# Fitting a minibinder to an acyl carrier protein

Acyl carrier proteins are small, acidic proteins that ferry growing fatty acid chains between enzymes. The target here came from Planctomycetota. Its binding site was a mostly helical surface where leucine, valine, methionine and tyrosine side chains lay among aspartates and glutamates.

Target sequence: MEATRVSDENLEEGVIAIVSDQLNVPVEEITKESSFIDDLKADSLDLVELVMEFEDRFEVTIPDEDYEKIKTVGDAISYIKEKSGNA

The starting minibinder, 91 residues long: SIRALLEETKKAFREAIEVAEKSPDRDIPHGNFEESPDKEMVVATTRAMRFFYRLVKEMGISKEKKQAILDKASGPVLEGLKIILKVLEAQ

Predicted structure:
Amino acid sequence: MEATRVSDENLEEGVIAIVSDQLNVPVEEITKESSFIDDLKADSLDLVELVMEFEDRFEVTIPDEDYEKIKTVGDAISYIKEKSGNA
Amino acid sequence: SIRALLEETKKAFREAIEVAEKSPDRDIPHGNFEESPDKEMVVATTRAMRFFYRLVKEMGISKEKKQAILDKASGPVLEGLKIILKVLEAQ
């Protein structure tokens, strides 16, 4: 069942784990409403690296123009869900 | 290949520098460039930094060396791009 499929909970857990590791924030302080810059205190360079980790982990491509769409943890989760259907 | 990625990375930085030189926001700190309303500069800088991070990963550059480069490039975005390009050209 899990060999090639990512459940909503696995996706959310994966995103939160990456954010926690990259920004050194405890997972319990991260919610879908958390803003990377405003709440989690990432700078612009942190955000670029973070989005690239999302690309690699979830095997999605995020064009440069779309980085502005990814402002909260929830934005990242939603974006990855939409792109996972685009092989 | 890593050499092809290095050349693409240098090119991305040269392009971002050209955009930033024309931007009224070229002095925004490199760590805050996303705050600029100059979206052409933001996109070009994002692209350059994506190539830089990919190159760092492929070359196996340590977190410490990566951070040392970023610390040197922490001033105005235009100056930061130039500092990173200079490091890349030394390869």

Every structure and binding outcome here was computed rather than measured. Each candidate made one or two changes to the baseline, meaning the best binder so far.

## Along the binder's second helix

The first candidate, Arg47Tyr, replaced a helix 2 arginine that rested against the target's Asp64. With tyrosine in place, the binder was predicted to bind far worse. The complex could not be modelled reliably, so there were no new contacts to inspect, though losing a positive charge beside an aspartate was a plausible cause.

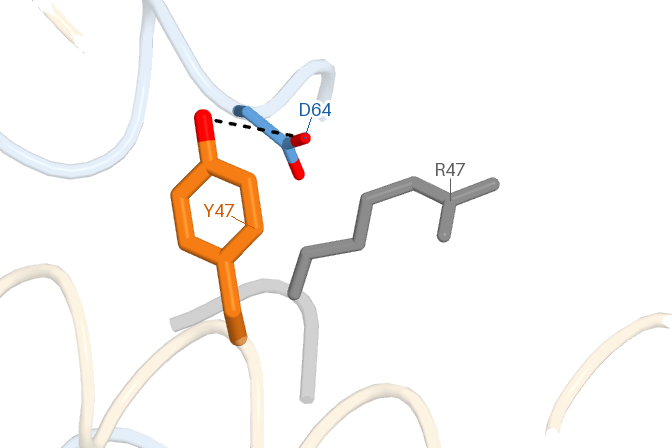
Arg47Tyr beside target Asp64, with the old side chain in gray, the new one in orange and the target residue in blue. Dashes in these pictures mark polar contacts in a single prediction; a bond that most other predictions lack is treated as absent in the text.

Met49Ile altered a helix 2 residue that touched the target's Leu45. The modelled complex was likely tighter than the baseline, and the change was kept. Isoleucine held on to target Leu45 and added Val48, although a few contacts elsewhere dropped away. A compact side chain that branches near the backbone may have fitted this nonpolar patch better than flexible methionine.

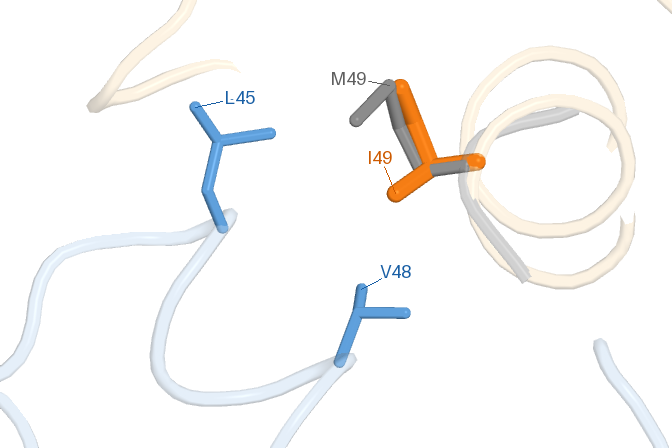
Met49Ile with target Leu45 and Val48.

Further along the helix, Arg54Tyr replaced an arginine that lay against target Met52 and formed salt bridges with Glu55 and Asp56. Predicted binding worsened sharply. No trustworthy arrangement of the two proteins emerged, perhaps because a neutral ring could not supply the charge pairing those acidic residues had received.

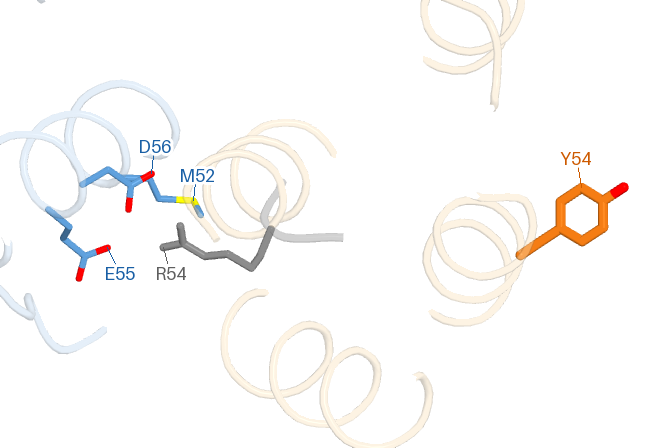
Arg54Tyr, laid onto the earlier design's pose, with target Met52, Glu55 and Asp56.

Tyr53Gln + Arg54Glu changed the same arginine along with its neighbor, a tyrosine that hydrogen-bonded to the backbone of target Leu45 and contacted Val48, Glu49 and Met52. A binder carrying both was expected to lose a great deal of affinity. Again its placement was uncertain. A negative charge facing an acidic patch and the loss of an aromatic ring could each have hurt, but their effects were not separable.

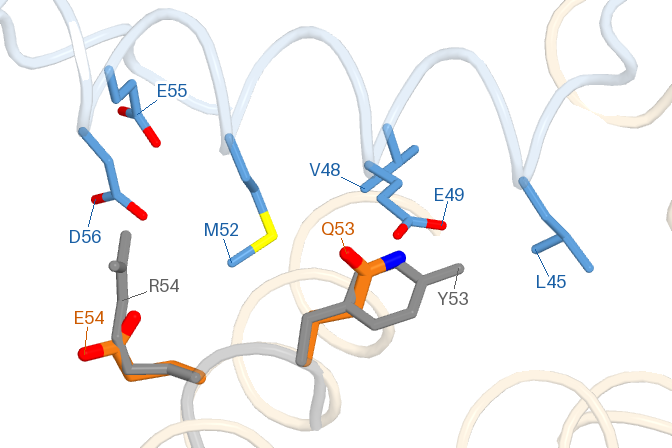
Tyr53Gln + Arg54Glu with target Leu45, Val48, Glu49, Met52, Glu55 and Asp56.

## The loop and helix around the target's Val48

Glu34Phe lay in the binder loop leading into helix 2. The glutamate made a backbone hydrogen bond with target Ser44 and leaned on Ser44 and Leu47. In the prediction, this mutant looked like an improvement, and it became the baseline. Phenylalanine preserved those interactions and also reached target Val48, Tyr67 and Glu68, while binder Val42 met Glu68. The largely nonpolar surroundings probably suited a ring better than a carboxylate, which is costly to take out of water.

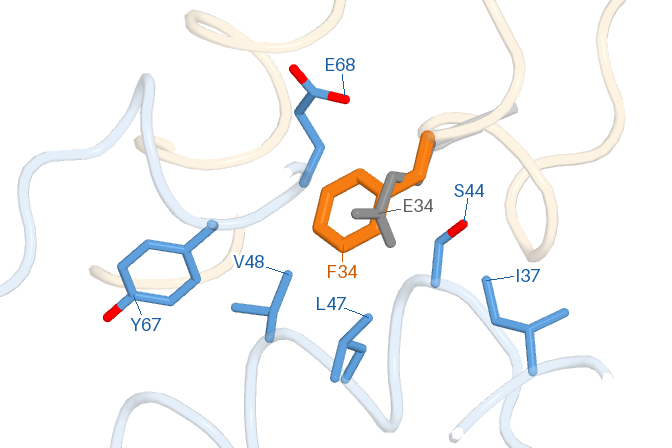
Glu34Phe among target Ile37, Ser44, Leu47, Val48, Tyr67 and Glu68.

Tyr53Glu replaced only the helix 2 tyrosine, which spanned target Val48, Glu49 and Met52 and bonded to the Leu45 backbone. With glutamate there, the binder was predicted to bind worse. Of those partners only Met52 stayed in contact, and the new negative charge sat close to target Glu49. Repulsion likely added to the cost of the missing packing and hydrogen bond.

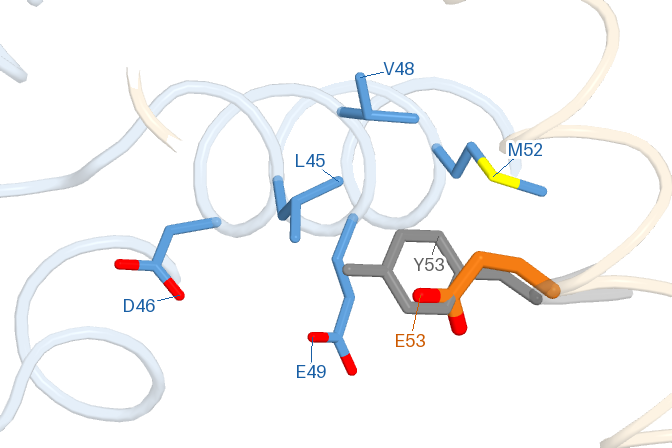
Tyr53Glu with target Leu45, Asp46, Val48, Glu49 and Met52.

Back in the loop, Phe34Lys exchanged the ring that touched target Ser44, Leu47, Val48, Tyr67 and Glu68 for a positively charged chain. The computed complex was likely much looser than the baseline. Lysine retained Ser44 and Leu47 but let go of the rest. Even on an acidic target, this spot seemed to value nonpolar bulk above a complementary charge.

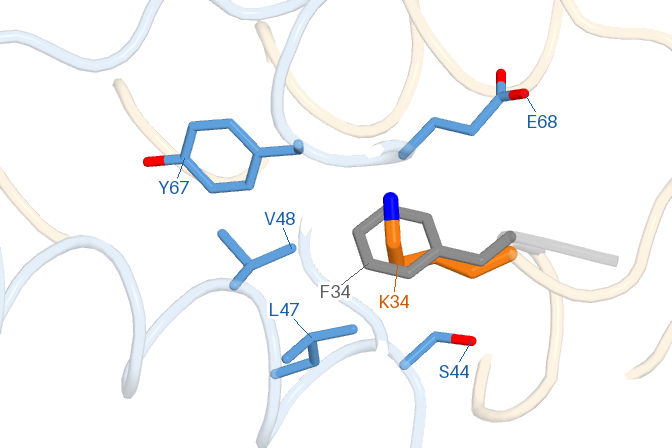
Phe34Lys with target Ser44, Leu47, Val48, Tyr67 and Glu68.

Tyr53His put a smaller ring where tyrosine had met the target's Leu45 backbone, Val48, Glu49 and Met52. Modelled binding worsened. Histidine still touched Glu49 and Met52 but, like glutamate, lost Val48 and the hydrogen bond. That shared loss suggested that tyrosine's length, with a hydroxyl at its tip, was what mattered.

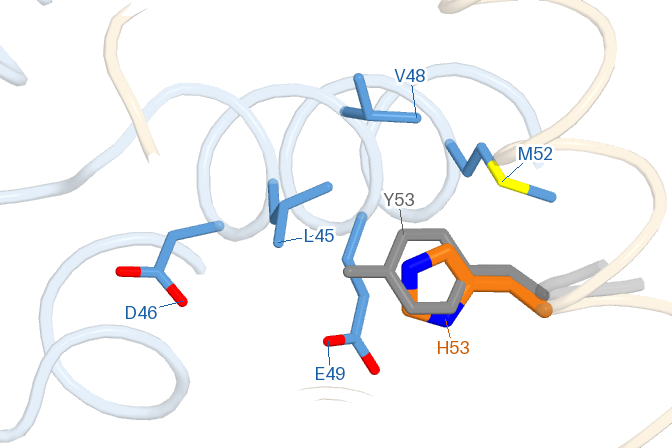
Tyr53His with target Leu45, Asp46, Val48, Glu49 and Met52.

## Facing the target's Asp64, Tyr67 and Glu68

Lys39Gln neutralized a lysine early in helix 2 that formed a salt bridge with target Glu68. Affinity was expected to hold roughly steady, and the baseline kept its lysine. Glutamine only grazed Glu68, so the bridge apparently contributed little, as often happens when water competes for both charges.

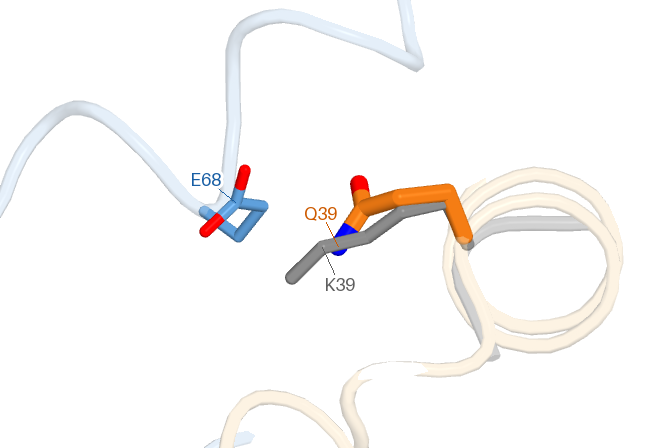
Lys39Gln beside target Glu68.

Phe34Tyr added a hydroxyl to the loop ring that lay among target Ser44, Leu47, Val48, Tyr67 and Glu68. The prediction looked like a wash, so phenylalanine stayed. Tyrosine kept all those partners except Tyr67, and its ring presumably covered enough of the same surface to do the same job.

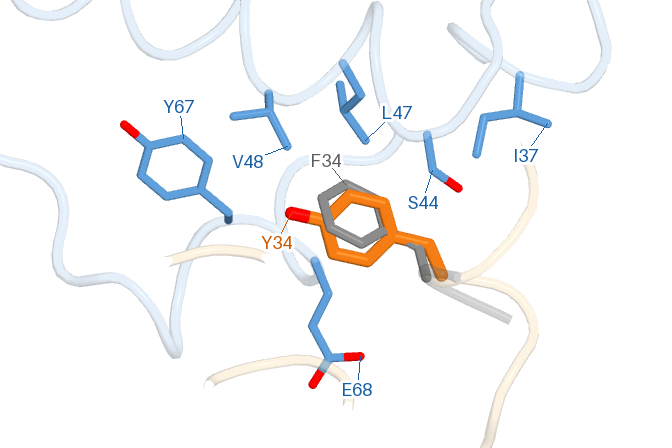
Phe34Tyr among target Ile37, Ser44, Leu47, Val48, Tyr67 and Glu68.

Phe34Arg traded that same ring and its broad packing for a long, charged side chain. With arginine in place, the binder was predicted to bind far worse. Arginine touched target Ser44, Leu47 and Tyr67 and even hydrogen-bonded to the Tyr67 backbone, but it lost Val48 and Glu68. As with lysine, placing a charge against nonpolar surface probably cost more than it returned.

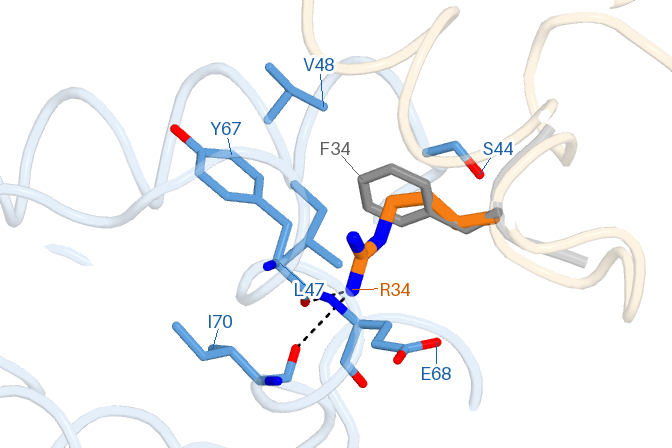
Phe34Arg with target Ser44, Leu47, Val48, Tyr67, Glu68 and Ile70.

Arg47His revisited the helix 2 arginine lying against target Asp64. The modelled complex was likely far looser than the baseline. Histidine still touched Asp64 and hydrogen-bonded to it, and salt bridges appeared elsewhere, although binder Val42 left target Glu68. These contacts did not explain so large a drop. Taken with the tyrosine result, it hinted that arginine's reach and charge were hard to replace.

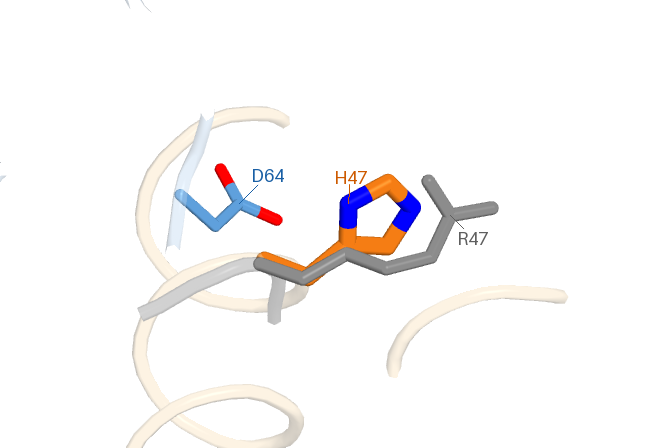
Arg47His beside target Asp64.

His30Phe + Ile34 in place of phenylalanine, or His30Phe + Phe34Ile, altered two loop positions. The histidine had rested on target Leu45, and the phenylalanine on Ser44, Leu47, Val48, Tyr67 and Glu68. This double mutant looked like a step forward in predicted binding, and both changes entered the baseline. Binder Phe30 only skimmed target Ser44 and Leu45, while Ile34 kept the ring's partners except Val48. Binder Glu35 settled against target Ile37, though near the like-charged Asp38, and binder Arg50 gained a salt bridge with target Glu55. The loop may have seated itself better, but neither change could be credited alone.

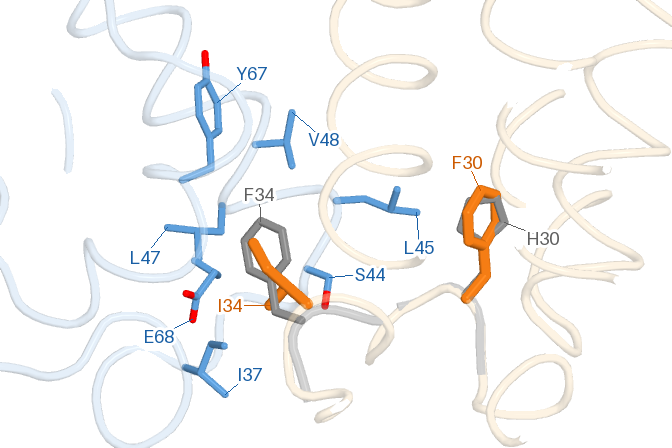
His30Phe + Phe34Ile with target Ile37, Ser44, Leu45, Leu47, Val48, Tyr67 and Glu68.

## The loop at target Ser44 and the middle of helix 2

Phe30Asp put a small acid where the new ring lightly brushed target Ser44 and Leu45. Computed binding held, and the baseline was unchanged. Aspartate made equally faint contact. That such different residues fared alike suggested that this side chain did little at the interface.

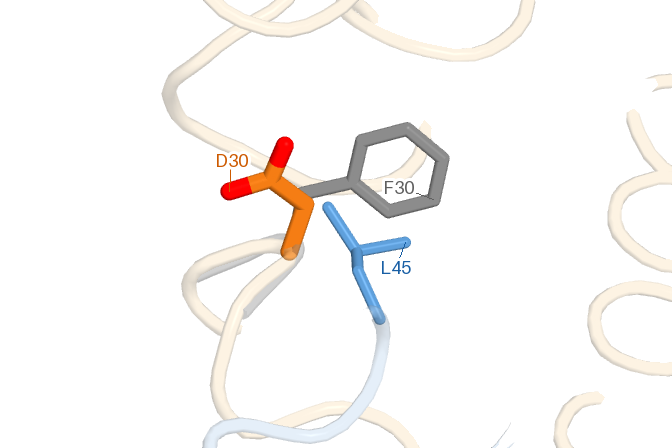
Phe30Asp near target Leu45.

Thr46His enlarged a helix 2 residue tucked against target Tyr67. A binder carrying it was expected to fall steeply in affinity. Histidine touched target Val48, Asp64 and Tyr67 and hydrogen-bonded to Asp64, but binder Ile34 lost its hold on Tyr67 and Glu68. The larger side chain may have won its own contacts by wedging the loop away.

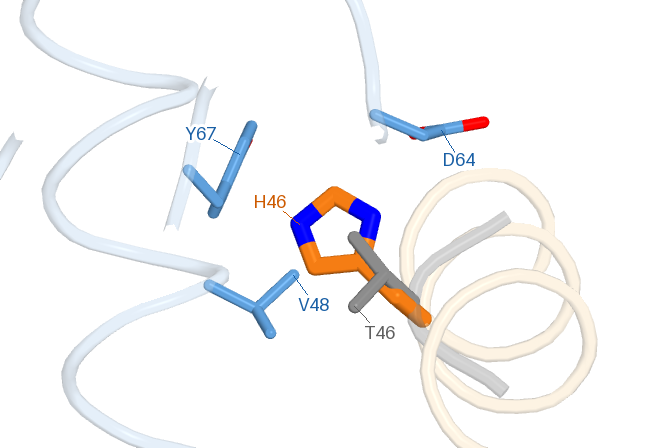
Thr46His with target Val48, Asp64 and Tyr67.

Phe33Ile + Arg47Lys changed both loop and helix. The phenylalanine lay against target Ser44 and made a backbone hydrogen bond to it, while the arginine touched target Asp64 and by now formed a salt bridge with it. In the prediction, this looked like a large step backward. Binder Ile33 kept only the hydrogen bond, Lys47 found no consistent partner, and Ile34 slipped off target Tyr67 and Glu68. Losing the arginine fitted the earlier results at that position, but the loop change could also have contributed.

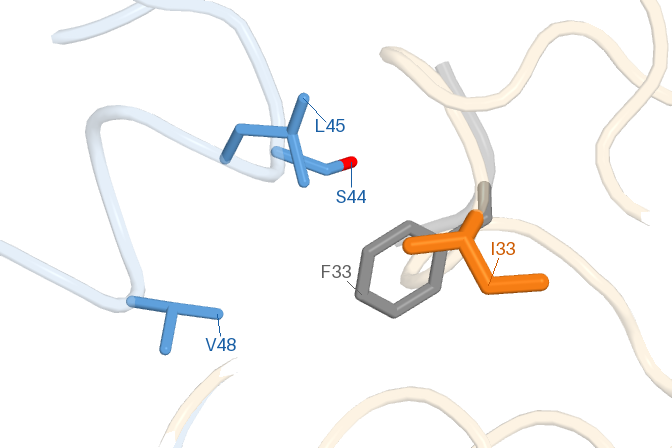
Phe33Ile with target Ser44, Leu45 and Val48.

Gly31Gln added a side chain to a loop glycine whose backbone hydrogen-bonded with target Ser44. With glutamine there, the binder was predicted to bind about as well, and glycine was retained. The hydrogen bonding survived, and a new contact with target Asp43 brought no evident benefit. The backbone seemed to do the work here.

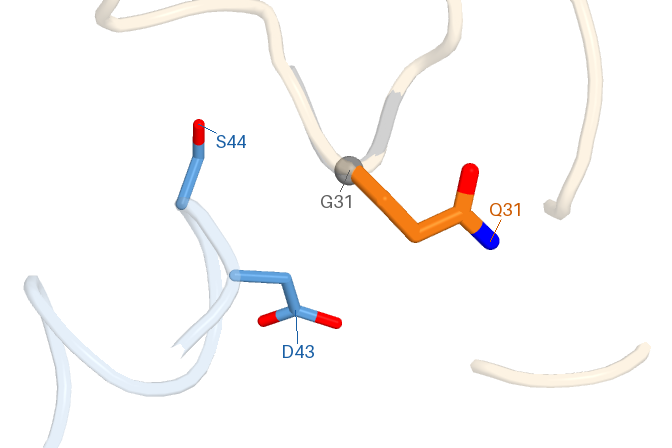
Gly31Gln with target Asp43 and Ser44.

Phe33Tyr + Ile49Thr altered the loop ring on target Ser44 and the helix residue on target Leu45 and Val48. The modelled complex was likely about as tight as the baseline, so neither change was adopted. Tyrosine preserved the Ser44 interactions, and threonine kept Val48 while losing Leu45. Threonine branches near the backbone as isoleucine does, which may have been enough, although the two changes could have offset each other.

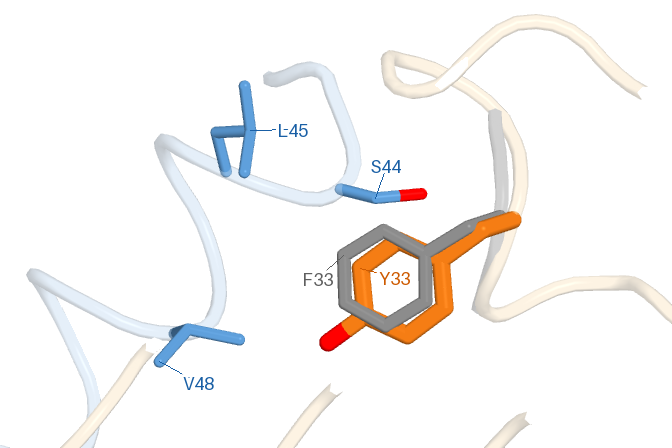
Phe33Tyr with target Ser44, Leu45 and Val48.

## The whole interface

The best design carried His30Phe + Phe34Ile + Met49Ile, with position 34 having begun as glutamate. It was predicted to bind far better than the start, and its interface was modelled with confidence.

Final sequence: SIRALLEETKKAFREAIEVAEKSPDRDIPFGNFIESPDKEMVVATTRAIRFFYRLVKEMGISKEKKQAILDKASGPVLEGLKIILKVLEAQ

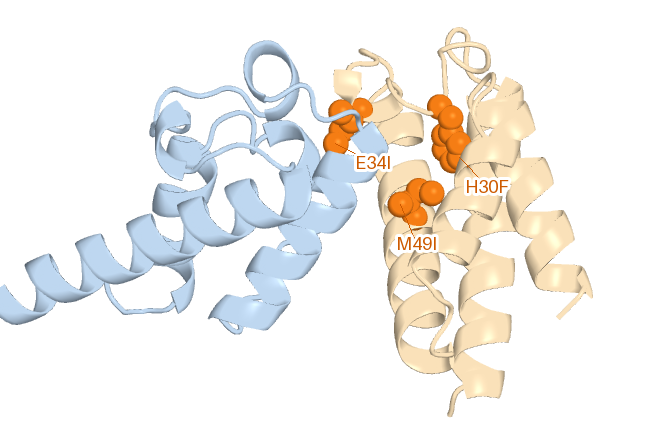
The final complex, with the target in pale blue, the binder in pale orange and side chains that differ from the start as orange spheres.

In the binder's loop, the predictions favored an uncharged, hydrophobic or aromatic side chain at position 34, beside target Leu47 and Tyr67. Charges of either sign fared poorly there. The backbone at binder positions 31, 33 and 34 held target Ser44, while positions 30 and 31, like 39 in the helix, tolerated other side chains.

On helix 2, they favored arginine at 47 facing target Asp64, a small residue such as threonine at 46, a compact branched one at 49 against target Val48, and tyrosine at 53 reaching the target's Leu45 backbone. Arginine also appeared to suit 54, near target Glu55. Binder Arg50, Lys57 and Lys66 formed further salt bridges, but were never varied. Overall, the predictions favored nonpolar packing around the target's leucines and valine, with arginines facing its acids, and weighed against extra bulk at 46, shorter or acidic residues at 53, and giving up either Arg47 or Arg54.